# Designing a minibinder against a DUF6194 protein

The target is a DUF6194 domain-containing protein, and the sequence used may be just one domain of it.

Target sequence: MTETEILDHLRDLDDVVVQTAGPGDGSPEAAWGDSFATVGAGRSLAERGQPFTTVVTKDYPGFDAVSALSAPGRFRVNVQLDRATFRSSFGFAPREAGSHLDGIDFAESDVLLPHPTYAGQSWACVVLPGERTSDLLRDLVDRAHAAALARLARRAE

Starting minibinder, 77 residues: DELDAEIESWVLMKIDFLKLFAEQFPGMTIEEIVDTMVRWVKDLFPDVIDDDVDEEEFLERMRAKLEEILGDSDLLR

The target's site includes a hydrophobic patch (F36, L45, A46, P51), a group of aromatic residues (Y60, F63, Y118, W123), several glutamines and an arginine-rich region (R83, R95, R151, R154, R155). The binder meets it with its first two helices and the loop after each.

All structures and binding effects described here are computed, not measured. Each step makes substitutions in the binder and compares the result with the baseline, the best design so far.

## Step 1: D16E/Q24V/D43N/D50I

Would D16E/Q24V/D43N/D50I be a gain or a loss for binding?

Prediction: A large loss, with no reliable binding pose. In the baseline, binder D16 hydrogen-bonds to target Y118, Q24 to target Q19 and D25, and D43 forms a salt bridge with target R155. Valine's side chain cannot hydrogen-bond and asparagine is uncharged, so lost polar contacts are a plausible cause.

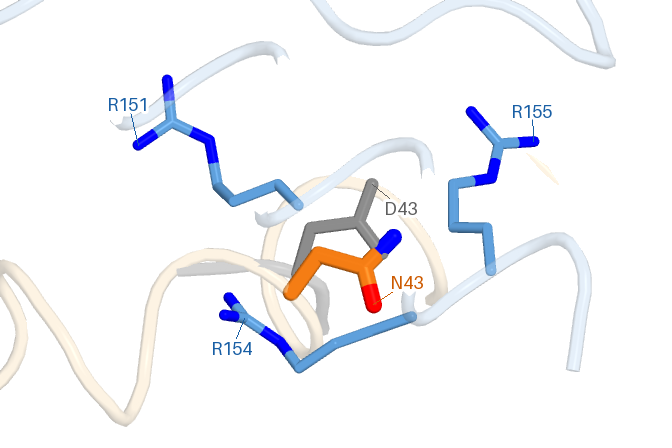
D43N near target R151, R154 and R155, with the old side chain gray, the new one orange and target residues blue. Each close-up shows one of several predicted models, with close polar atoms joined by dashes; the text counts only contacts that most of the models share.

## Step 2: E6Q/L20F

Is binding impaired by E6Q/L20F?

Prediction: Yes, impaired. On the binder's first helix, Q6 gives up the salt bridge to target R95, while F20 keeps target Y60 but trades A31 for F63. Either the missing charge or the bulkier ring could be responsible.

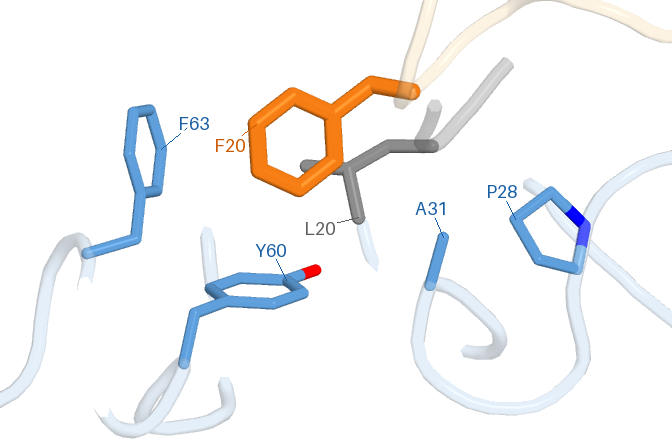
L20F with target P28, A31, Y60 and F63.

## Step 3: M13R/M28F/R39K/D47E

Rank M13R/M28F/R39K/D47E against the baseline: which binds more strongly?

Prediction: The baseline, by far. The variant cannot be placed with confidence. Binder M13 normally rests against target Y118, Q121 and W123, where a charge may fit poorly. The other substitutions alter residues touching target A46 and the arginines, so the cause is unresolved.

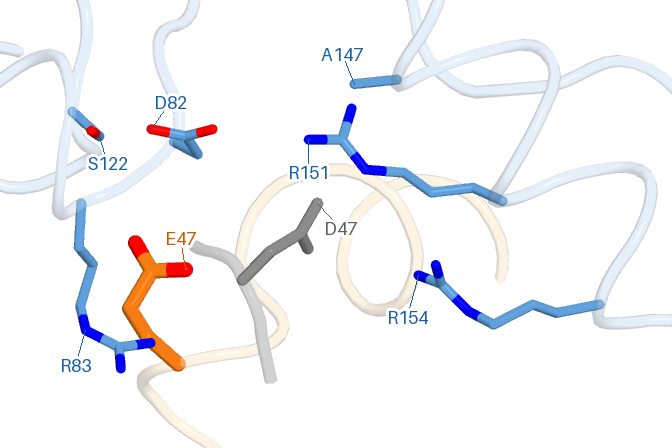
D47E, laid onto the earlier pose, near target R83, A147, R151 and R154.

## Step 4: W10Q/F21I

Gain, loss or no change from W10Q/F21I?

Prediction: Loss. Binder Q10 still touches target Q121. In the binder's first loop, I21 keeps target F36 but exchanges A21 and D34 for L45 and P51. Both substitutions remove aromatic rings, which may mean less buried surface.

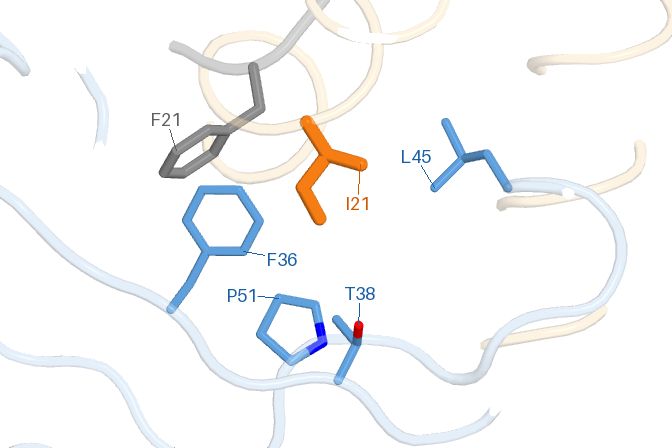
F21I near target F36, L45 and P51, with the old binder laid onto the new pose.

## Step 5: L20I/F21L/E23N/D50E

Is L20I/F21L/E23N/D50E expected to strengthen or weaken binding?

Prediction: Weaken it greatly, leaving no dependable pose. Three substitutions cluster where the binder meets target A31, F36, Y60 and the D25–S27 loop, and the fourth faces target R83. Reshaping several neighbors at once may spoil their fit.

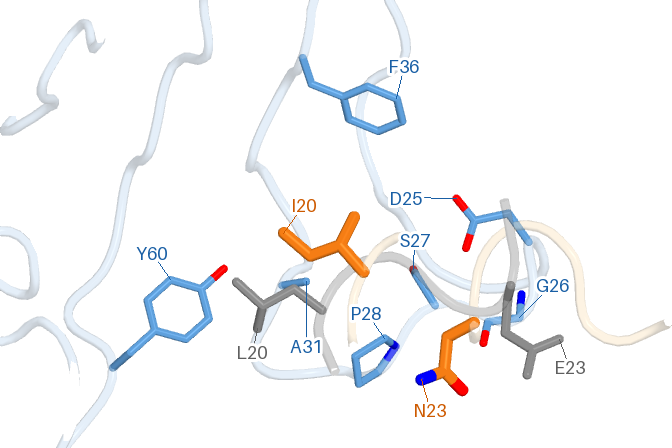
E23N and L20I with target D25–P28, A31, F36 and Y60.

## Step 6: S9Q/M13Q

Would S9Q/M13Q count as affinity-maturing?

Prediction: No, it sharply erodes affinity, and no convincing complex emerges. Binder S9 ordinarily hydrogen-bonds to target Q121, with M13 one helical turn away against target Y118 and W123. Glutamine may be too long for the first position or too polar for the second.

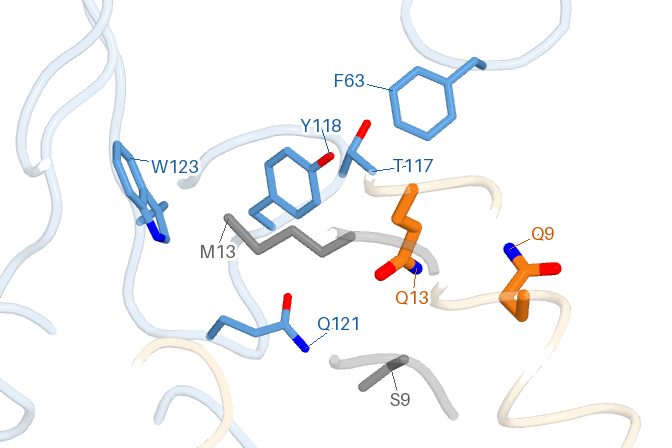
M13Q and S9Q with target F63, Y118, Q121 and W123.

## Step 7: M62A

Would M62A be a gain or a loss for binding?

Prediction: A loss. Neither residue at this position in the binder's third helix makes steady target contact. Yet packing shifts elsewhere, with binder F17 leaving target F36 and binder L20 leaving target A31 and Y60. Methionine may support the fold that positions them.

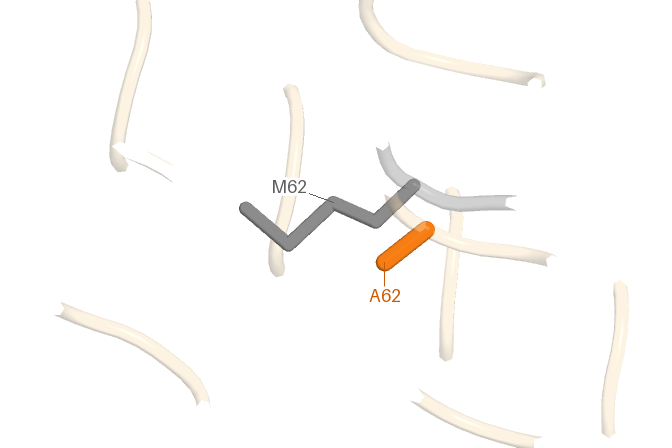
M62A, with no target residue close enough to draw.

## Step 8: S9H/F17H/W40H/I49W

Is binding impaired by S9H/F17H/W40H/I49W?

Prediction: Yes, severely, and the pose becomes uncertain. In the baseline, binder F17 covers target F36 and P51, while binder W40 lies across target L45 and G49–P51. The more polar histidines may suit this patch poorly, though the other two substitutions could contribute.

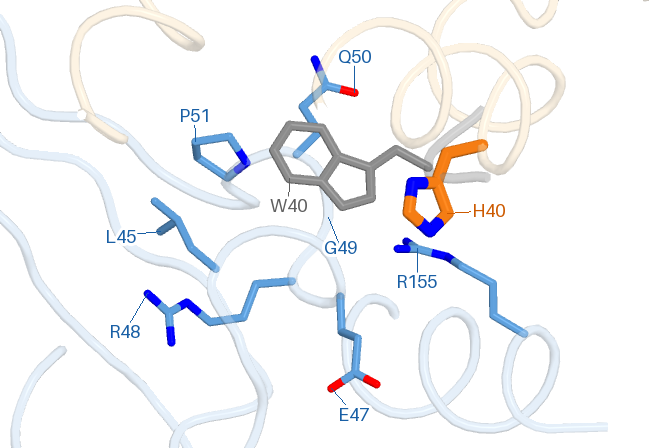
W40H with target L45, G49, Q50, P51 and R155.

## Step 9: D47M

Rank D47M against the baseline: which binds more strongly?

Prediction: The variant appears stronger. Near the end of the binder's second helix, methionine surrenders salt bridges to target R151 and R154 but nestles against Q80, L81, D82 and A147. The backbone hydrogen bond to target R83 survives. The new packing apparently outweighs the ion pairs, which must compete with water. D47M joins the baseline.

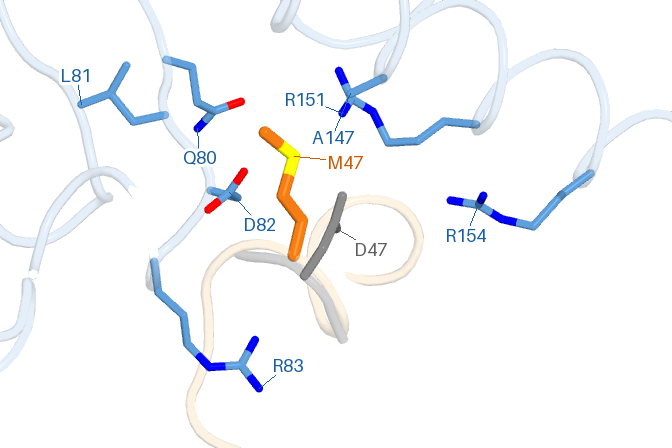
D47M with target Q80–R83, A147, R151 and R154.

## Step 10: E23S/L44P/V48A/D50G

Gain, loss or no change from E23S/L44P/V48A/D50G?

Prediction: A heavy loss. Binder A48 no longer reaches target Q80 and S122, and G50 forfeits salt bridges to target R83 and R95. Proline may also distort the second helix, where binder M47 loses target L81 and A147. A new hydrogen bond from binder S23 to the target's D25 backbone does not compensate.

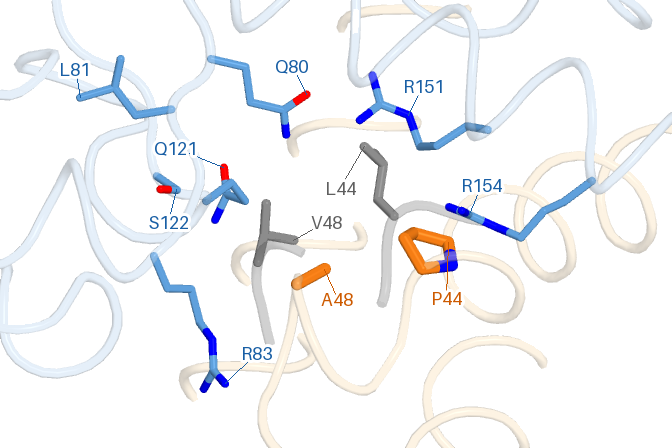
L44P and V48A with target Q80, R83, S122 and R151.

## Step 11: S9G/W10L

Is S9G/W10L expected to strengthen or weaken binding?

Prediction: Weaken it substantially. Binder G9 loses the hydrogen bond to target Q121, which the smaller L10 still touches, and binder M13 slips off target W123. This pair alone cannot show which substitution matters more.

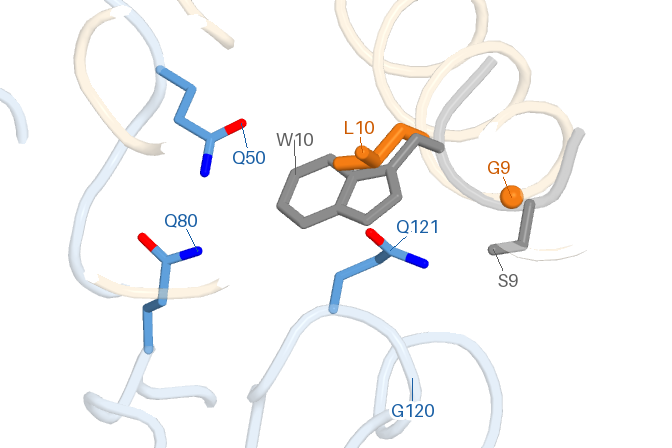
W10L and S9G with target Q50, Q80, G120 and Q121.

## Step 12: K14V/L20I/E23N/D50E

Would K14V/L20I/E23N/D50E count as affinity-maturing?

Prediction: Yes, it matures affinity. Binder I20 moves from target A31 and Y60 onto F36, and binder F21 gains target L45. Better hydrophobic packing may offset the loss of binder K14's hydrogen bond to target Q50. Binder N23 stays against target G26, and E50 keeps the salt bridge to target R83 but not R95.

All four carry forward. Three also appear in step 5, which casts suspicion on F21L there, although K14V and D47M differ too.

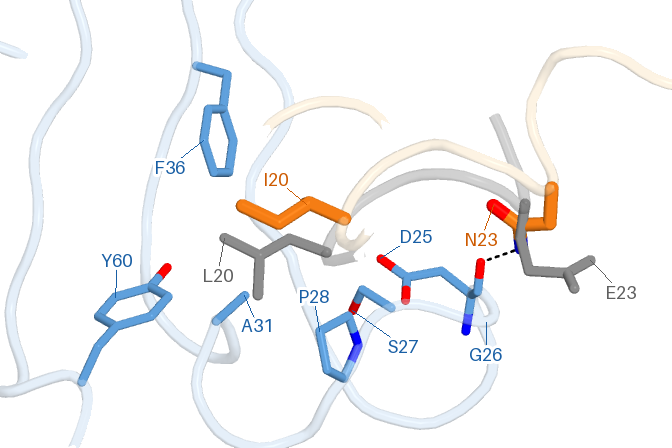
L20I and E23N with target D25–P28, A31, F36 and Y60.

## Step 13: Q24E/W40D

Would Q24E/W40D be a gain or a loss for binding?

Prediction: A gain. On the binder's second helix, D40 gives up tryptophan's contacts with target L45 and A46, but hydrogen-bonds to Q50 and forms a salt bridge with R155. Binder E24 retains its contacts with target Q19 and L45. The new charge pairing is a plausible explanation, though neither substitution is tested alone. Both enter the baseline.

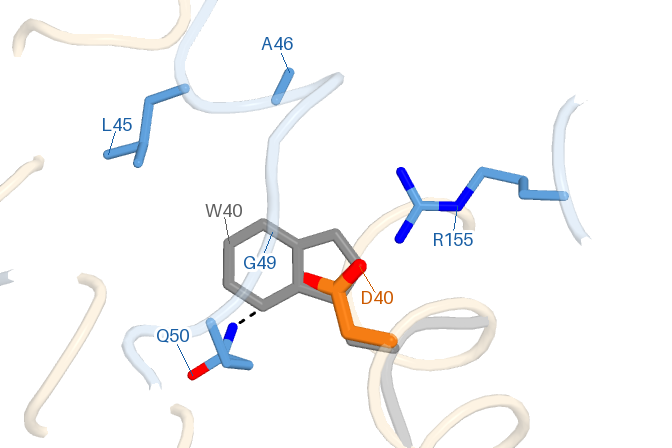
W40D with target L45, A46, G49, Q50 and R155.

## Step 14: S9G

Is binding impaired by S9G?

Prediction: No, it is essentially preserved. The hydrogen bond to target Q121 disappears and seems dispensable. This points toward W10L as the problem in step 11, albeit in a different background. The baseline keeps serine.

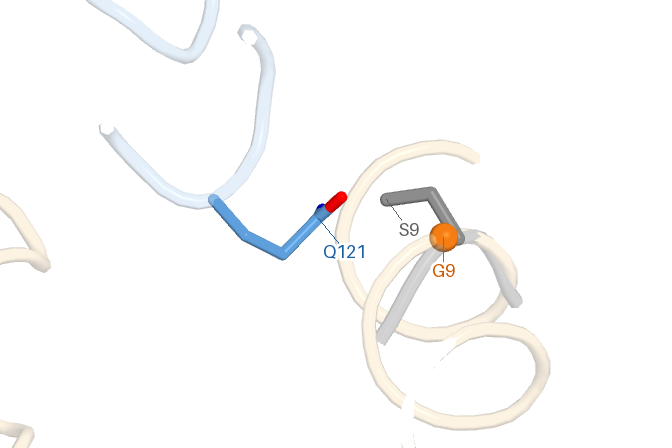
S9G beside target Q121.

## Step 15: S9K/D16S/K19I/M47Q

Rank S9K/D16S/K19I/M47Q against the baseline: which binds more strongly?

Prediction: The baseline, by a wide margin. Binder Q47 holds the backbone bond to target R83 but loses methionine's packing against Q80, L81, D82 and A147. Binder S16 still bonds to target Y118 but leaves F63, while K9 and I19 only graze the target. The lost packing probably contributes, consistent with step 9.

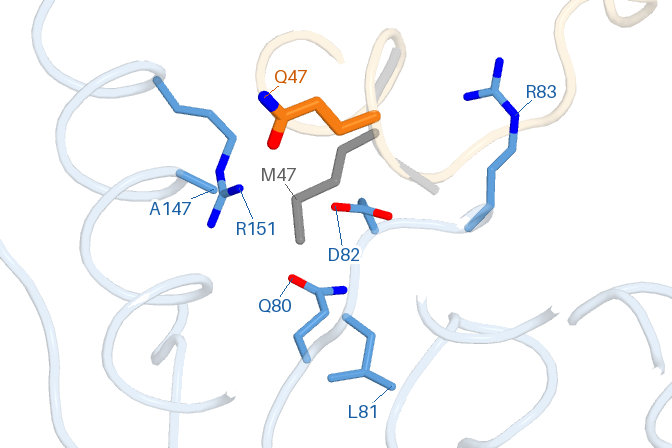
M47Q with target Q80–R83, A147 and R151.

## Step 16: W10L/F17V

Gain, loss or no change from W10L/F17V?

Prediction: A large loss, without a trustworthy pose. Binder F17 spans target L45, Q50 and P51 in the baseline, and valine is both shorter and less favorable in helices. W10L, facing target Q121, is already suspect, so either could be at fault.

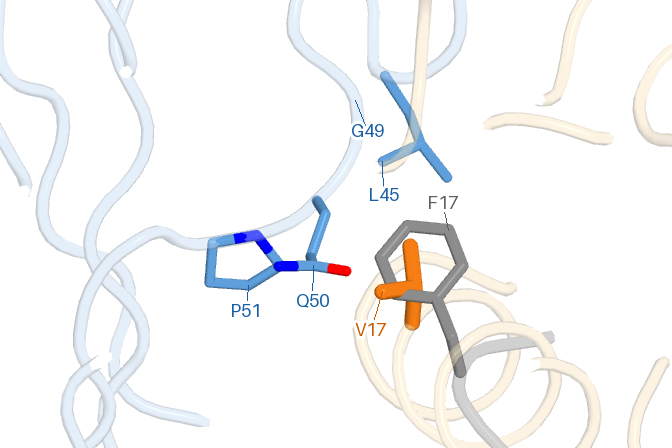
F17V with target L45, G49, Q50 and P51.

## Step 17: L18V/R39Q

Is L18V/R39Q expected to strengthen or weaken binding?

Prediction: Weaken it. R39Q removes a like charge beside target R155, but also sacrifices packing there and a hydrogen bond to the target's A46 backbone. Those contacts may outweigh the repulsion. Binder position 18 has no steady target contact either way, though valine could unsettle its helix.

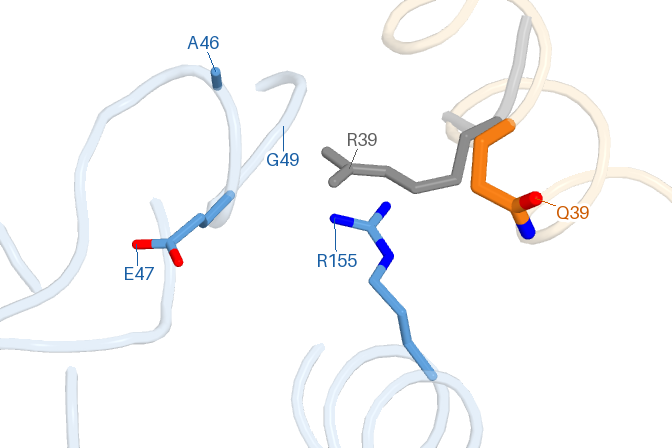
R39Q with target A46, E47, G49 and R155.

## Step 18: S9G/I49V

Would S9G/I49V count as affinity-maturing?

Prediction: No, affinity stays about flat. Binder G9 again drops the bond to target Q121. Binder loop position 49 bonds to target R83 through its own backbone, which valine supplies equally well. The baseline is unchanged.

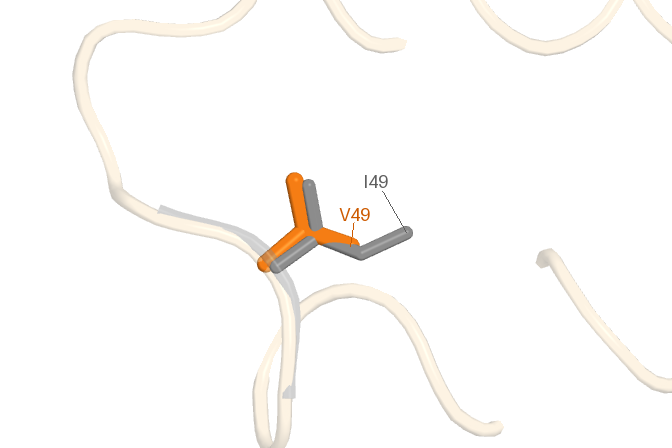
I49V, with no target residue close enough to draw.

## What this target wants

The best design, from step 13, carries K14V/L20I/E23N/Q24E/W40D/D47M/D50E. It has a confidently modelled interface and is predicted to bind far better than the start.

Final sequence: DELDAEIESWVLMVIDFLKIFANEFPGMTIEEIVDTMVRDVKDLFPMVIEDDVDEEEFLERMRAKLEEILGDSDLLR

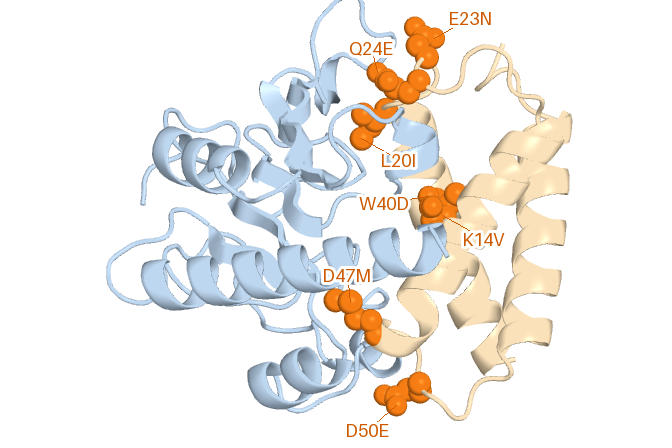
The final complex, with the target pale blue, the binder pale orange and side chains changed from the start as orange spheres.

The predictions most clearly favor methionine at binder position 47, packed against target Q80–D82 and A147. They also favor a hydrophobic face, with binder F17, I20 and F21 over the target's F36/L45/P51 patch, and binder W10 and M13 around target Q121 and Y118. Acidic binder residues suit positions 40 and 43, opposite target R155, and 50, opposite target R83. Binder D16, E24 and R39 supply hydrogen bonds. Apart from position 47, these preferences are inferred from contacts and grouped substitutions.

Binder positions 9 and 49 appear to tolerate glycine and valine, respectively. The predictions favor designs that avoid polar residues at 13 and 47, smaller replacements for the aromatics at 10, 17 and 21, proline in the second helix, and alanine in place of M62, even though it has no steady contact with the target.